User: The target is ubiquitinyl hydrolase 1 from Panagrolaimidae, possibly a single domain of it: MSSSRIPECNLYHEKQEKQMCLLHAINNLLQKRVFNKEDLDKICLMLNDKYWFNPHRSMLGLGNYDVNVLMTALLEQNLSVTWFDNRLRADSIVTNKIVGYIFNTQASLLWYYLTKGRHWFAVLKTSDGKYYNLDSKLPRPKLIEDFHDFVNDHLDKGNELLLVTKPEDADSCIIKRNSK

The starting design is a 68-residue minibinder: MRSERFEELRVAMRALRDFFAQYREFFRKFRDDDGDDEDFEEFQREYRRAQEELQAALRRQRARRRRA

Folding the sequences together gives this model.
Amino acid sequence: MSSSRIPECNLYHEKQEKQMCLLHAINNLLQKRVFNKEDLDKICLMLNDKYWFNPHRSMLGLGNYDVNVLMTALLEQNLSVTWFDNRLRADSIVTNKIVGYIFNTQASLLWYYLTKGRHWFAVLKTSDGKYYNLDSKLPRPKLIEDFHDFVNDHLDKGNELLLVTKPEDADSCIIKRNSK
Amino acid sequence: MRSERFEELRVAMRALRDFFAQYREFFRKFRDDDGDDEDFEEFQREYRRAQEELQAALRRQRARRRRA
């Protein structure tokens, strides 16, 4: 399944209303409500060695768990996740093999102290070849006018990019150009 | 103590979690210098293997639920 097959007019978008950017990034990438808060809480509990399983407790704000929860949820959907080498540029991405993009804005507080915190969002390529920012903080999907600049700007800021693919495409979704 | 059904899945999830913790440190290292691309590719392959193990565990867990 490839996000490039989804027309812009059919883009699913969850707008953030409860500080659950990880949940929304996952569902926005998957283009439907696959997971709810309780589903993610179960994954968090499976990752914890202590038996503090308590259905009345919330897992909100568990920053160090969010990447592991994201990856587990996507693996449950038979999707593979590849960390992008931030020394590379956007032109190294084999875009026709990408189901979707996940960005994590973890810029150092020293660089963006007053403007940014940790945040997750999804980007999808639609069937017309355009890229849309599905960030749940946005009121609706936002067109990305220059995807390569968008990616490279995030990499330059120290943000993380995860490439989501079908398992068979994971080892070939990045172009290897240079040999030293 | 946990049931055997949960324990297999927990072991696979924890292996990926532990690998992921190492990955951020490894990735930071290659961001700050011209590290060997082959070492990075080796790390990616090991990471891929851990993902495949978790996927397999998830498939087995789903099969057990349907049977039970």

What is the site like?

Advisor: The target offers helical residues such as M46, L47, M71 and L75, a strand running from S80 to W83, and charged groups including D49, R87 and E160. The binder has two helices and initially no reliable pose. All structures and binding effects here are computed, not measured in a laboratory. Each trial is compared with the template, the best design so far.

User: What does F27L, in the binder's first helix, do?

Advisor: Predicted binding is essentially unchanged. L27 lies against target W83, but the starting design has no dependable contacts to compare it with. The swap is not kept.

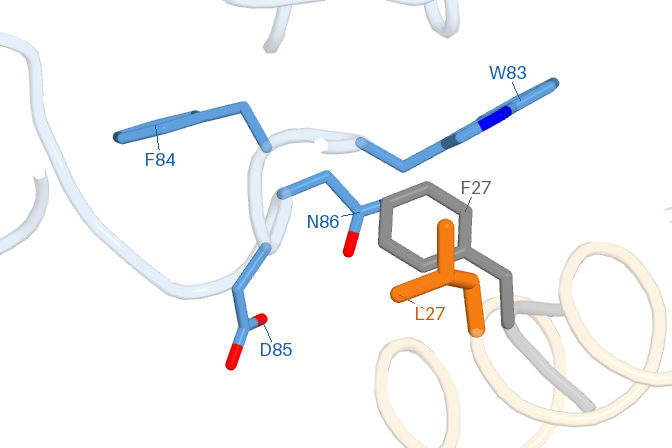
F27L beside target W83, F84, D85 and N86, with the old side chain gray, the new one orange and target residues blue. Here and below, any dashes link polar atoms that lie close in one sampled model; the description keeps to bonds found in a majority of the models.

User: And F40I+L54D+Q55D, in the second helix?

Advisor: Predicted affinity is lower, so the template stays. Neither design settles into a credible pose, leaving no contacts to explain the drop.

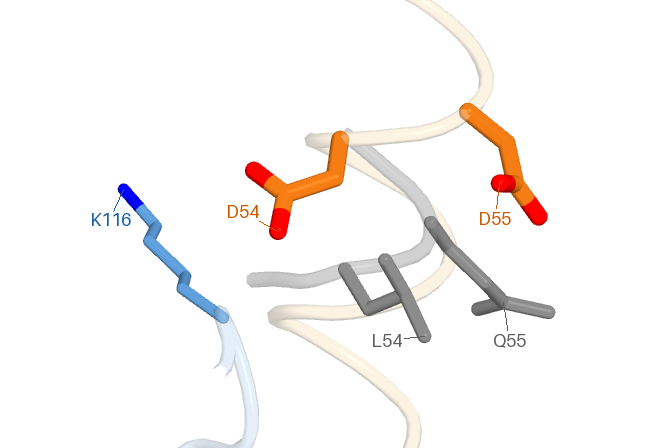
L54D and Q55D near target K116, with the old binder laid onto the new pose.

User: What about F40Y+Q55R, in the same helix?

Advisor: The pair is predicted to strengthen binding and becomes the template. A defined pose appears, in which binder R55 hydrogen-bonds to the backbone of target L79 and rests on P167, while binder Y40 only grazes target D85 and R87. Arginine suits such a spot, with a long stem for packing and a tip that donates hydrogen bonds, but this trial cannot divide the credit.

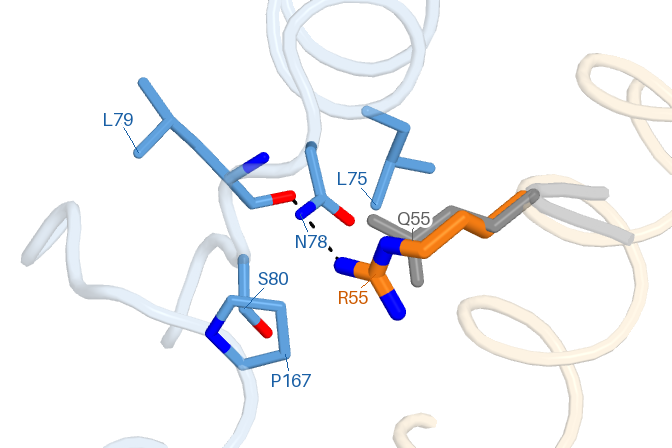
Q55R with target L75, N78, L79, S80 and P167.

User: What happens with R55F?

Advisor: Predicted binding is reduced, and R55 stays. The pose becomes uncertain. Phenylalanine cannot donate the hydrogen bond to target L79, and its rigid ring may fit poorly where the flexible arginine lies against P167.

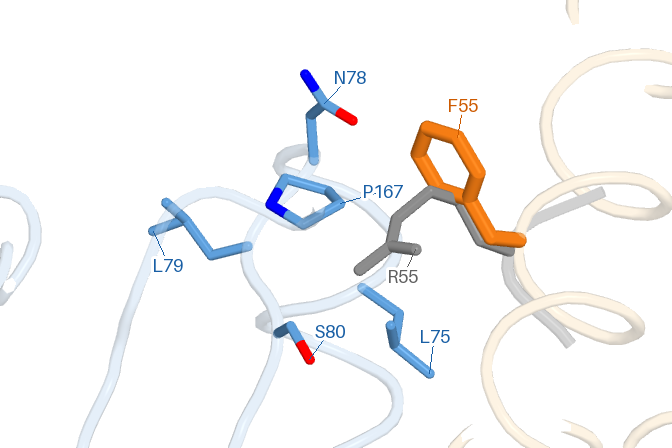
R55F with target L75, N78, L79, S80 and P167.

User: How does F27L+Q51L, one swap in each helix, fare?

Advisor: Predicted affinity is far lower, and both are dropped. In the template, binder F27 covers target W83 and D85, while binder Q51 touches target L75 and hydrogen-bonds to S80 and the V81 backbone. The variant has no reliable pose. Leucine cannot form those bonds, which is a plausible cause, but F27L may contribute too, since its earlier neutral result comes from a different background.

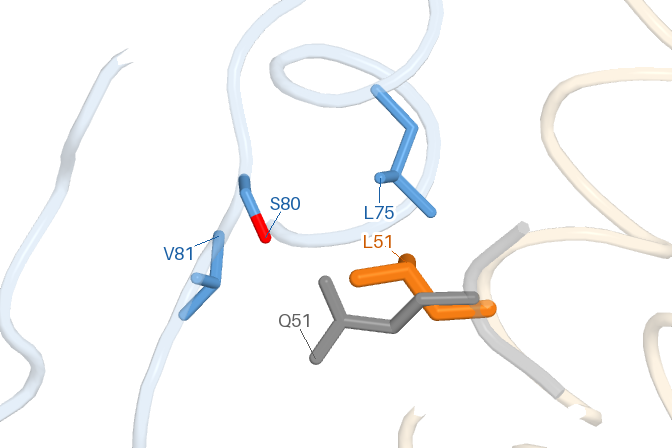
Q51L near target L75, S80 and V81, with the variant laid onto the earlier design's pose.

User: What about R10D+F20L, in the first helix?

Advisor: This is inferior by the score and is set aside. Binder R10 lies on target M46 and forms a salt bridge with D49, and binder F20 sits against target V67, M71 and W83. After the swaps, the pose is unresolved. Aspartate might be repelled by D49, or leucine might fit its spot less well.

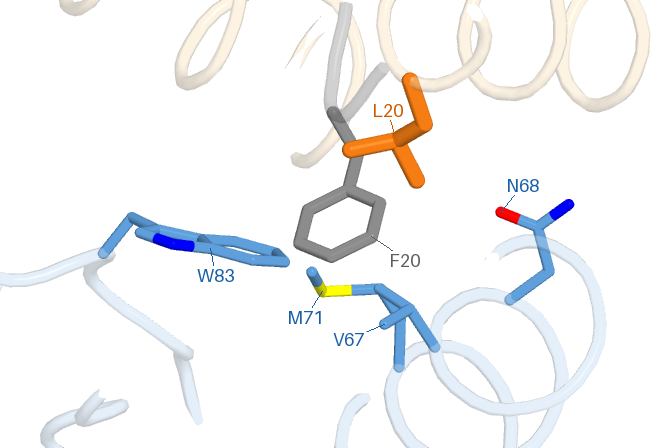
F20L with target V67, N68, M71 and W83.

User: And Y23M, further along that helix?

Advisor: It is predicted to weaken binding, so the template stands. Binder Y23 rests on target W83, and with methionine no trustworthy pose emerges. The aromatic contact may matter in this particular template.

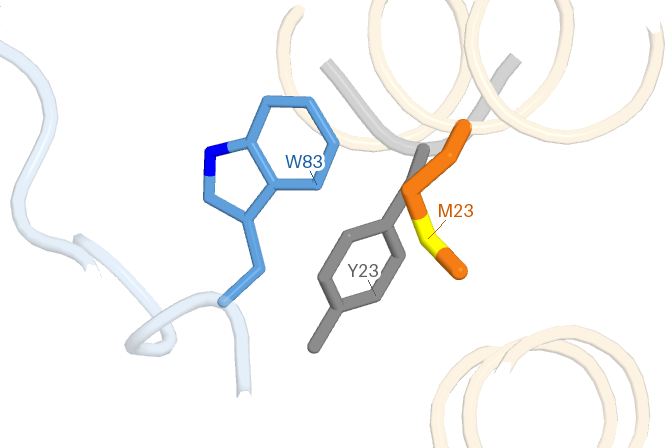
Y23M beside target W83.

User: What does F30S, late in the first helix, do?

Advisor: Predicted binding is improved, and the swap is kept. Binder F30 only brushes target R87, and S30 has no lasting contact. Elsewhere, binder E41 reaches target K176, while binder R48 loses its hydrogen bond to target T82 and its contact with A170. Removing a bulky, little-used ring may let the binder settle differently, though the contacts give no clear explanation.

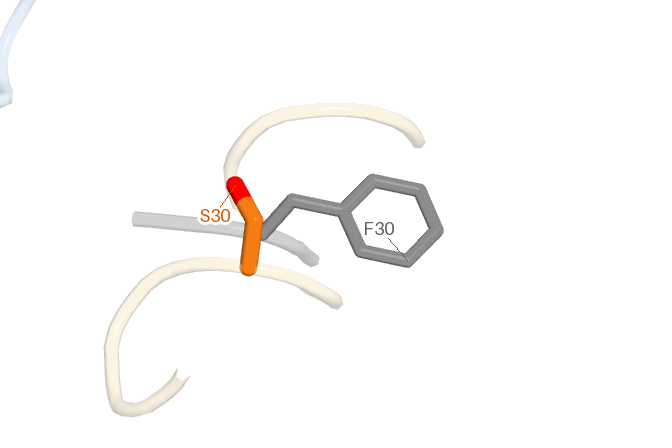
F30S, with no target residue close enough to be drawn.

User: What about F20N+Y23M+Q44A, spanning both helices?

Advisor: Predicted affinity is much higher, making this the new template. Binder N20 keeps phenylalanine's contacts with target V67 and W83, adds M71, and hydrogen-bonds to N68 and W83. A small amide seems well matched to a greasy patch with polar partners within reach.

Binder M23 stays on target W83 but gives up tyrosine's contact with E160 and its bond to the F84 backbone. Binder A44 loses glutamine's bond to the target W83 backbone. Elsewhere, binder F27 gains a backbone hydrogen bond with target N86, and binder R55 reaches target L75 and N78, while binder Y47 and L54 let go of target V81 and T72, respectively. No single swap can claim the gain, and Y23M, unfavorable alone earlier, evidently can belong to a favorable combination.

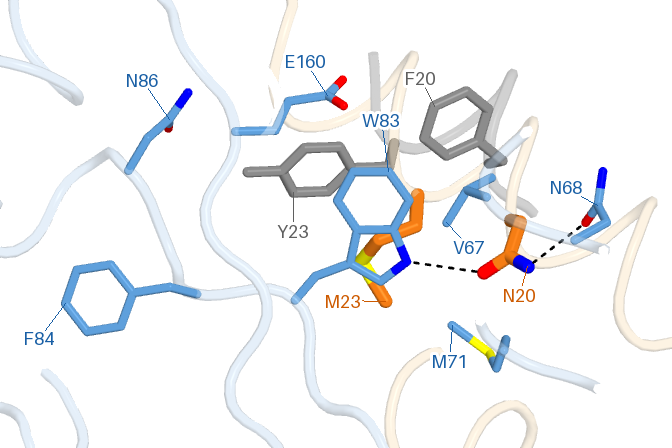
F20N and Y23M with target V67, N68, M71, W83, F84, N86 and E160.

User: How about Y47V, in the second helix?

Advisor: The swap is superior by the score and is carried forward. Binder V47 touches target M71 and W83 as tyrosine does, though without the hydrogen bond to W83. Binder L54 regains target T72, and binder R55 bonds to target S80 in place of binder Q51. The F27 bond to target N86 and the R55 contact with target N78 disappear. The smaller hydrophobic side chain may let the helix seat more comfortably.

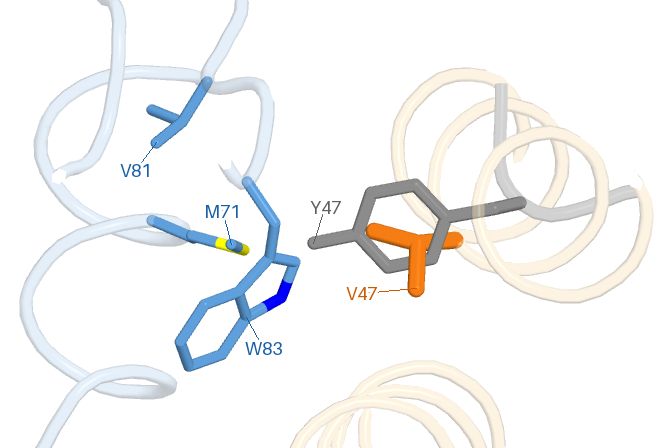
Y47V with target M71, V81 and W83.

User: What about D33S+R48L, in the connecting loop and second helix?

Advisor: Predicted binding is about the same, and neither is kept. Binder position 33 makes no persistent contact either way. Binder L48 trades arginine's salt bridge with target D171 for packing against A170 and D171, which suggests that the charge pair is replaceable.

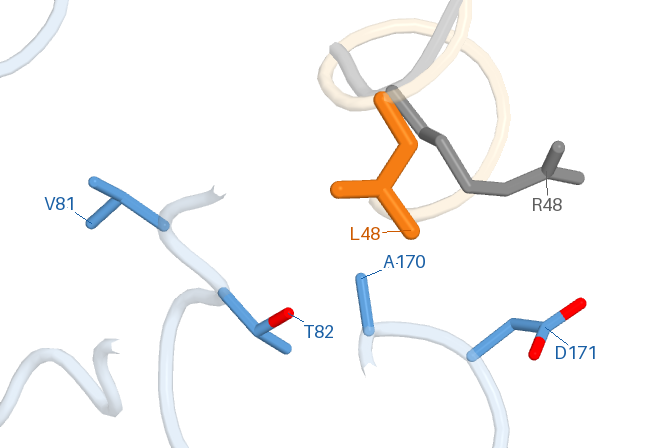
R48L with target V81, T82, A170 and D171.

User: And F27K, in the first helix?

Advisor: It is predicted to weaken binding sharply and is discarded. Binder F27 spreads over target W83, D85 and N86, whereas lysine forms a salt bridge with target E160, and the pose shifts. Binder F19 and F43 move onto target W83, with F19 also meeting M71, but binder R10, M13 and L16 lose target W52, M46 and M71, respectively. The new charge pair apparently cannot replace the nonpolar packing that positions this helix.

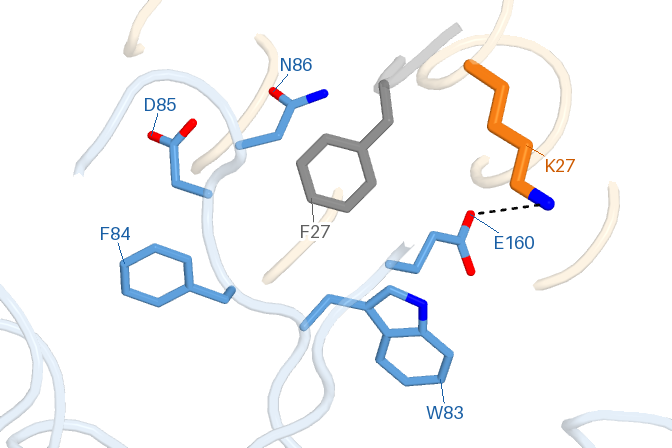
F27K with target W83, F84, D85, N86 and E160.

User: What does R14L, in the same helix, do?

Advisor: Predicted affinity holds roughly level, so R14 remains. Its salt bridge with target D49 gives way to leucine packing on target L47, and binder V47 slips off target M71. Binder R17 also pairs with D49 in the template, which may make this bridge dispensable.

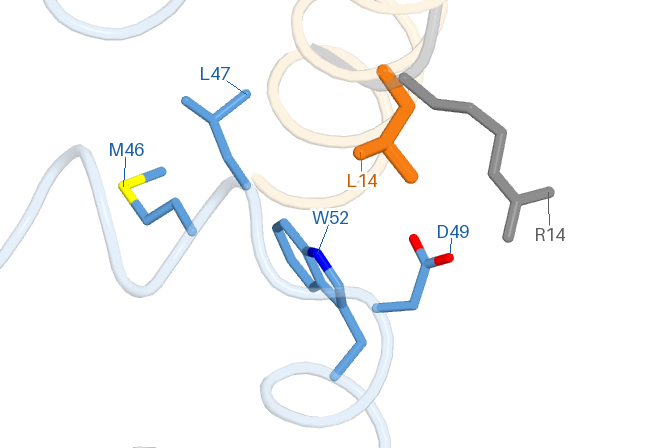
R14L with target M46, L47, D49 and W52.

User: And S30T?

Advisor: Predicted binding is effectively unchanged, and serine stays. In this template, binder S30 just skims target N86 and R87, and threonine makes no consistent contact. Either small polar residue seems acceptable at this edge.

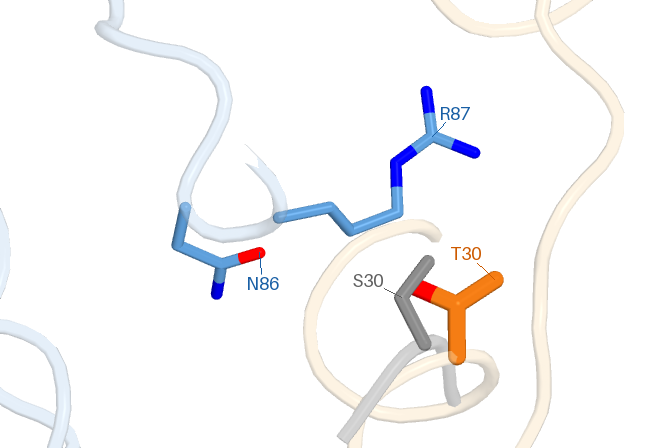
S30T near target N86 and R87.

User: What about F6E+R55L+R59K, toward the two ends of the binder?

Advisor: The set is neither superior nor inferior by the score, and is not adopted. Binder E6 loses phenylalanine's contact with target W52 and hardly reaches M46. Binder L55 keeps target L75 but loses P167 and the hydrogen bonds to L79 and S80. Binder K59 only grazes target N78, to which arginine bonds.

Meanwhile, binder R10 moves from target W52 to M46, and binder M13 and R48 pick up target I43 and A170, respectively. That packing may compensate. The R55 bonds appear dispensable here, despite the earlier R55F result.

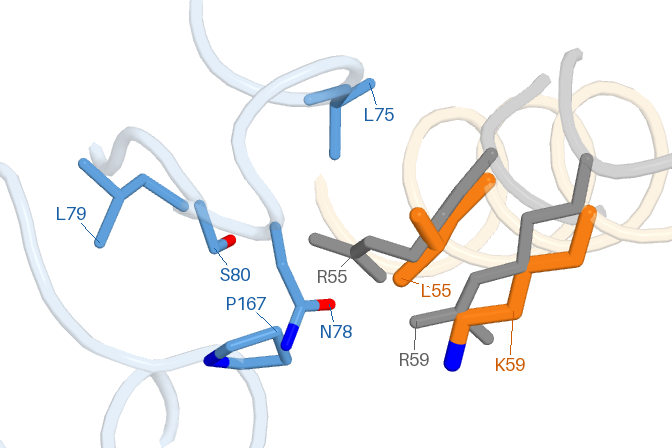
R55L and R59K with target L75, N78, L79, S80 and P167.

User: How does R10V+Y40H, one in each helix, fare?

Advisor: Predicted affinity is similar, so the template is retained. Binder V10 rests on target M46 instead of W52. Binder H40 keeps target D85 but lacks tyrosine's bond to the W83 backbone. Binder F6, M13 and L58 gain target M46, I43 and L75, respectively, while binder N20 loses target V67 and binder V47 loses target M71. These exchanges seem to balance.

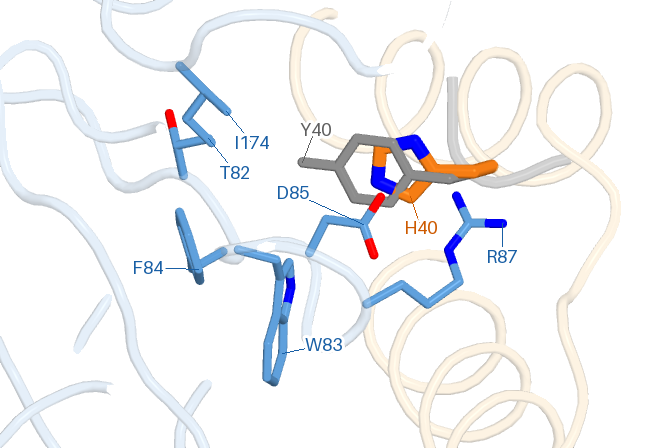
Y40H with target T82, W83, F84, D85, R87 and I174.

User: And R10M+F26E+Q51W, across both helices?

Advisor: Predicted binding is greatly reduced, and no dependable pose remains. In the template, binder R10 lies on target W52, binder F26 on target R87, and binder Q51 on target L75 with a bond to the V81 backbone. Tryptophan may be too bulky for glutamine's place, but the other swaps could also be responsible. None is kept.

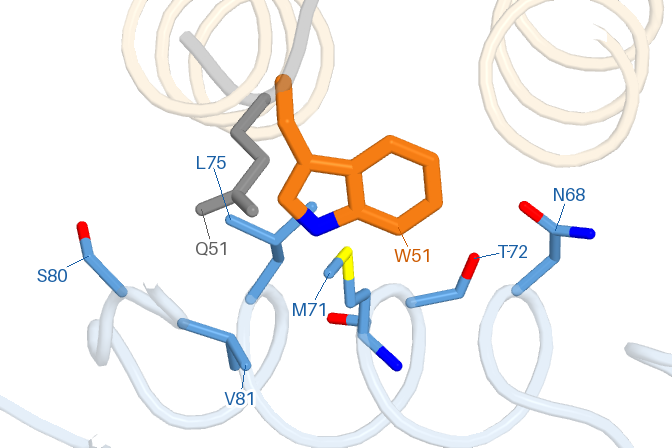
Q51W near target N68, M71, T72, L75, S80 and V81, with the variant laid onto the earlier design's pose.

User: Which design is best overall?

Advisor: It is the template carrying F20N+Y23M+F30S+F40Y+Q44A+Y47V+Q55R, with a confidently modelled interface and far higher predicted affinity than the start.

Its sequence is: MRSERFEELRVAMRALRDFNAQMREFFRKSRDDDGDDEDYEEFAREVRRAQEELRAALRRQRARRRRA

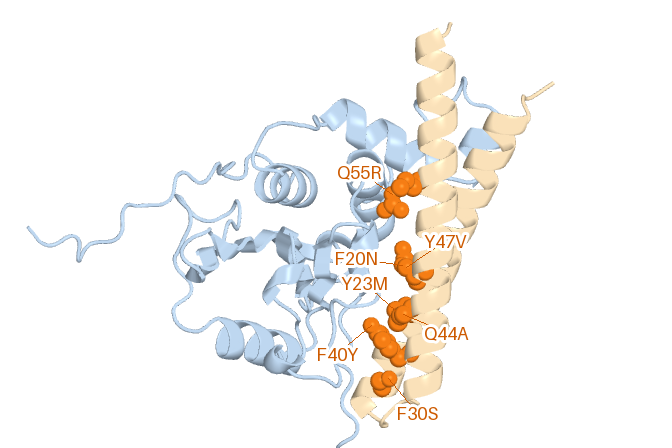
The final complex, with the target pale blue, the binder pale orange and side chains that differ from the start as orange spheres.

User: What does this target want from a binder?

Advisor: The predictions favor nonpolar cover around target W83 and M71, supplied by binder M23, F27 and a compact V47, with a small amide at binder 20 bonding to target N68 and W83. Binder L9, M13, L16 and L54 extend the packing across target M46, W52, L47, M71, T72 and L75.

Along the target's strand, they favor hydrogen-bonding side chains: binder Q51 to the V81 backbone, R55 to L79 and S80, and Y40 to the W83 backbone. Both trials replacing Q51 fare far worse, though neither isolates it, while leucine at 55 and histidine at 40 are tolerated in combinations. Binder 30 does well small and polar, and the salt bridges from binder 14 and 48 can be traded for packing.

The predictions argue against lysine at binder 27, phenylalanine at 55 and large rings at 30 or 47. More tentatively, they disfavor acidic residues at binder 10, 54 and 55, and bulky or purely greasy replacements at 51.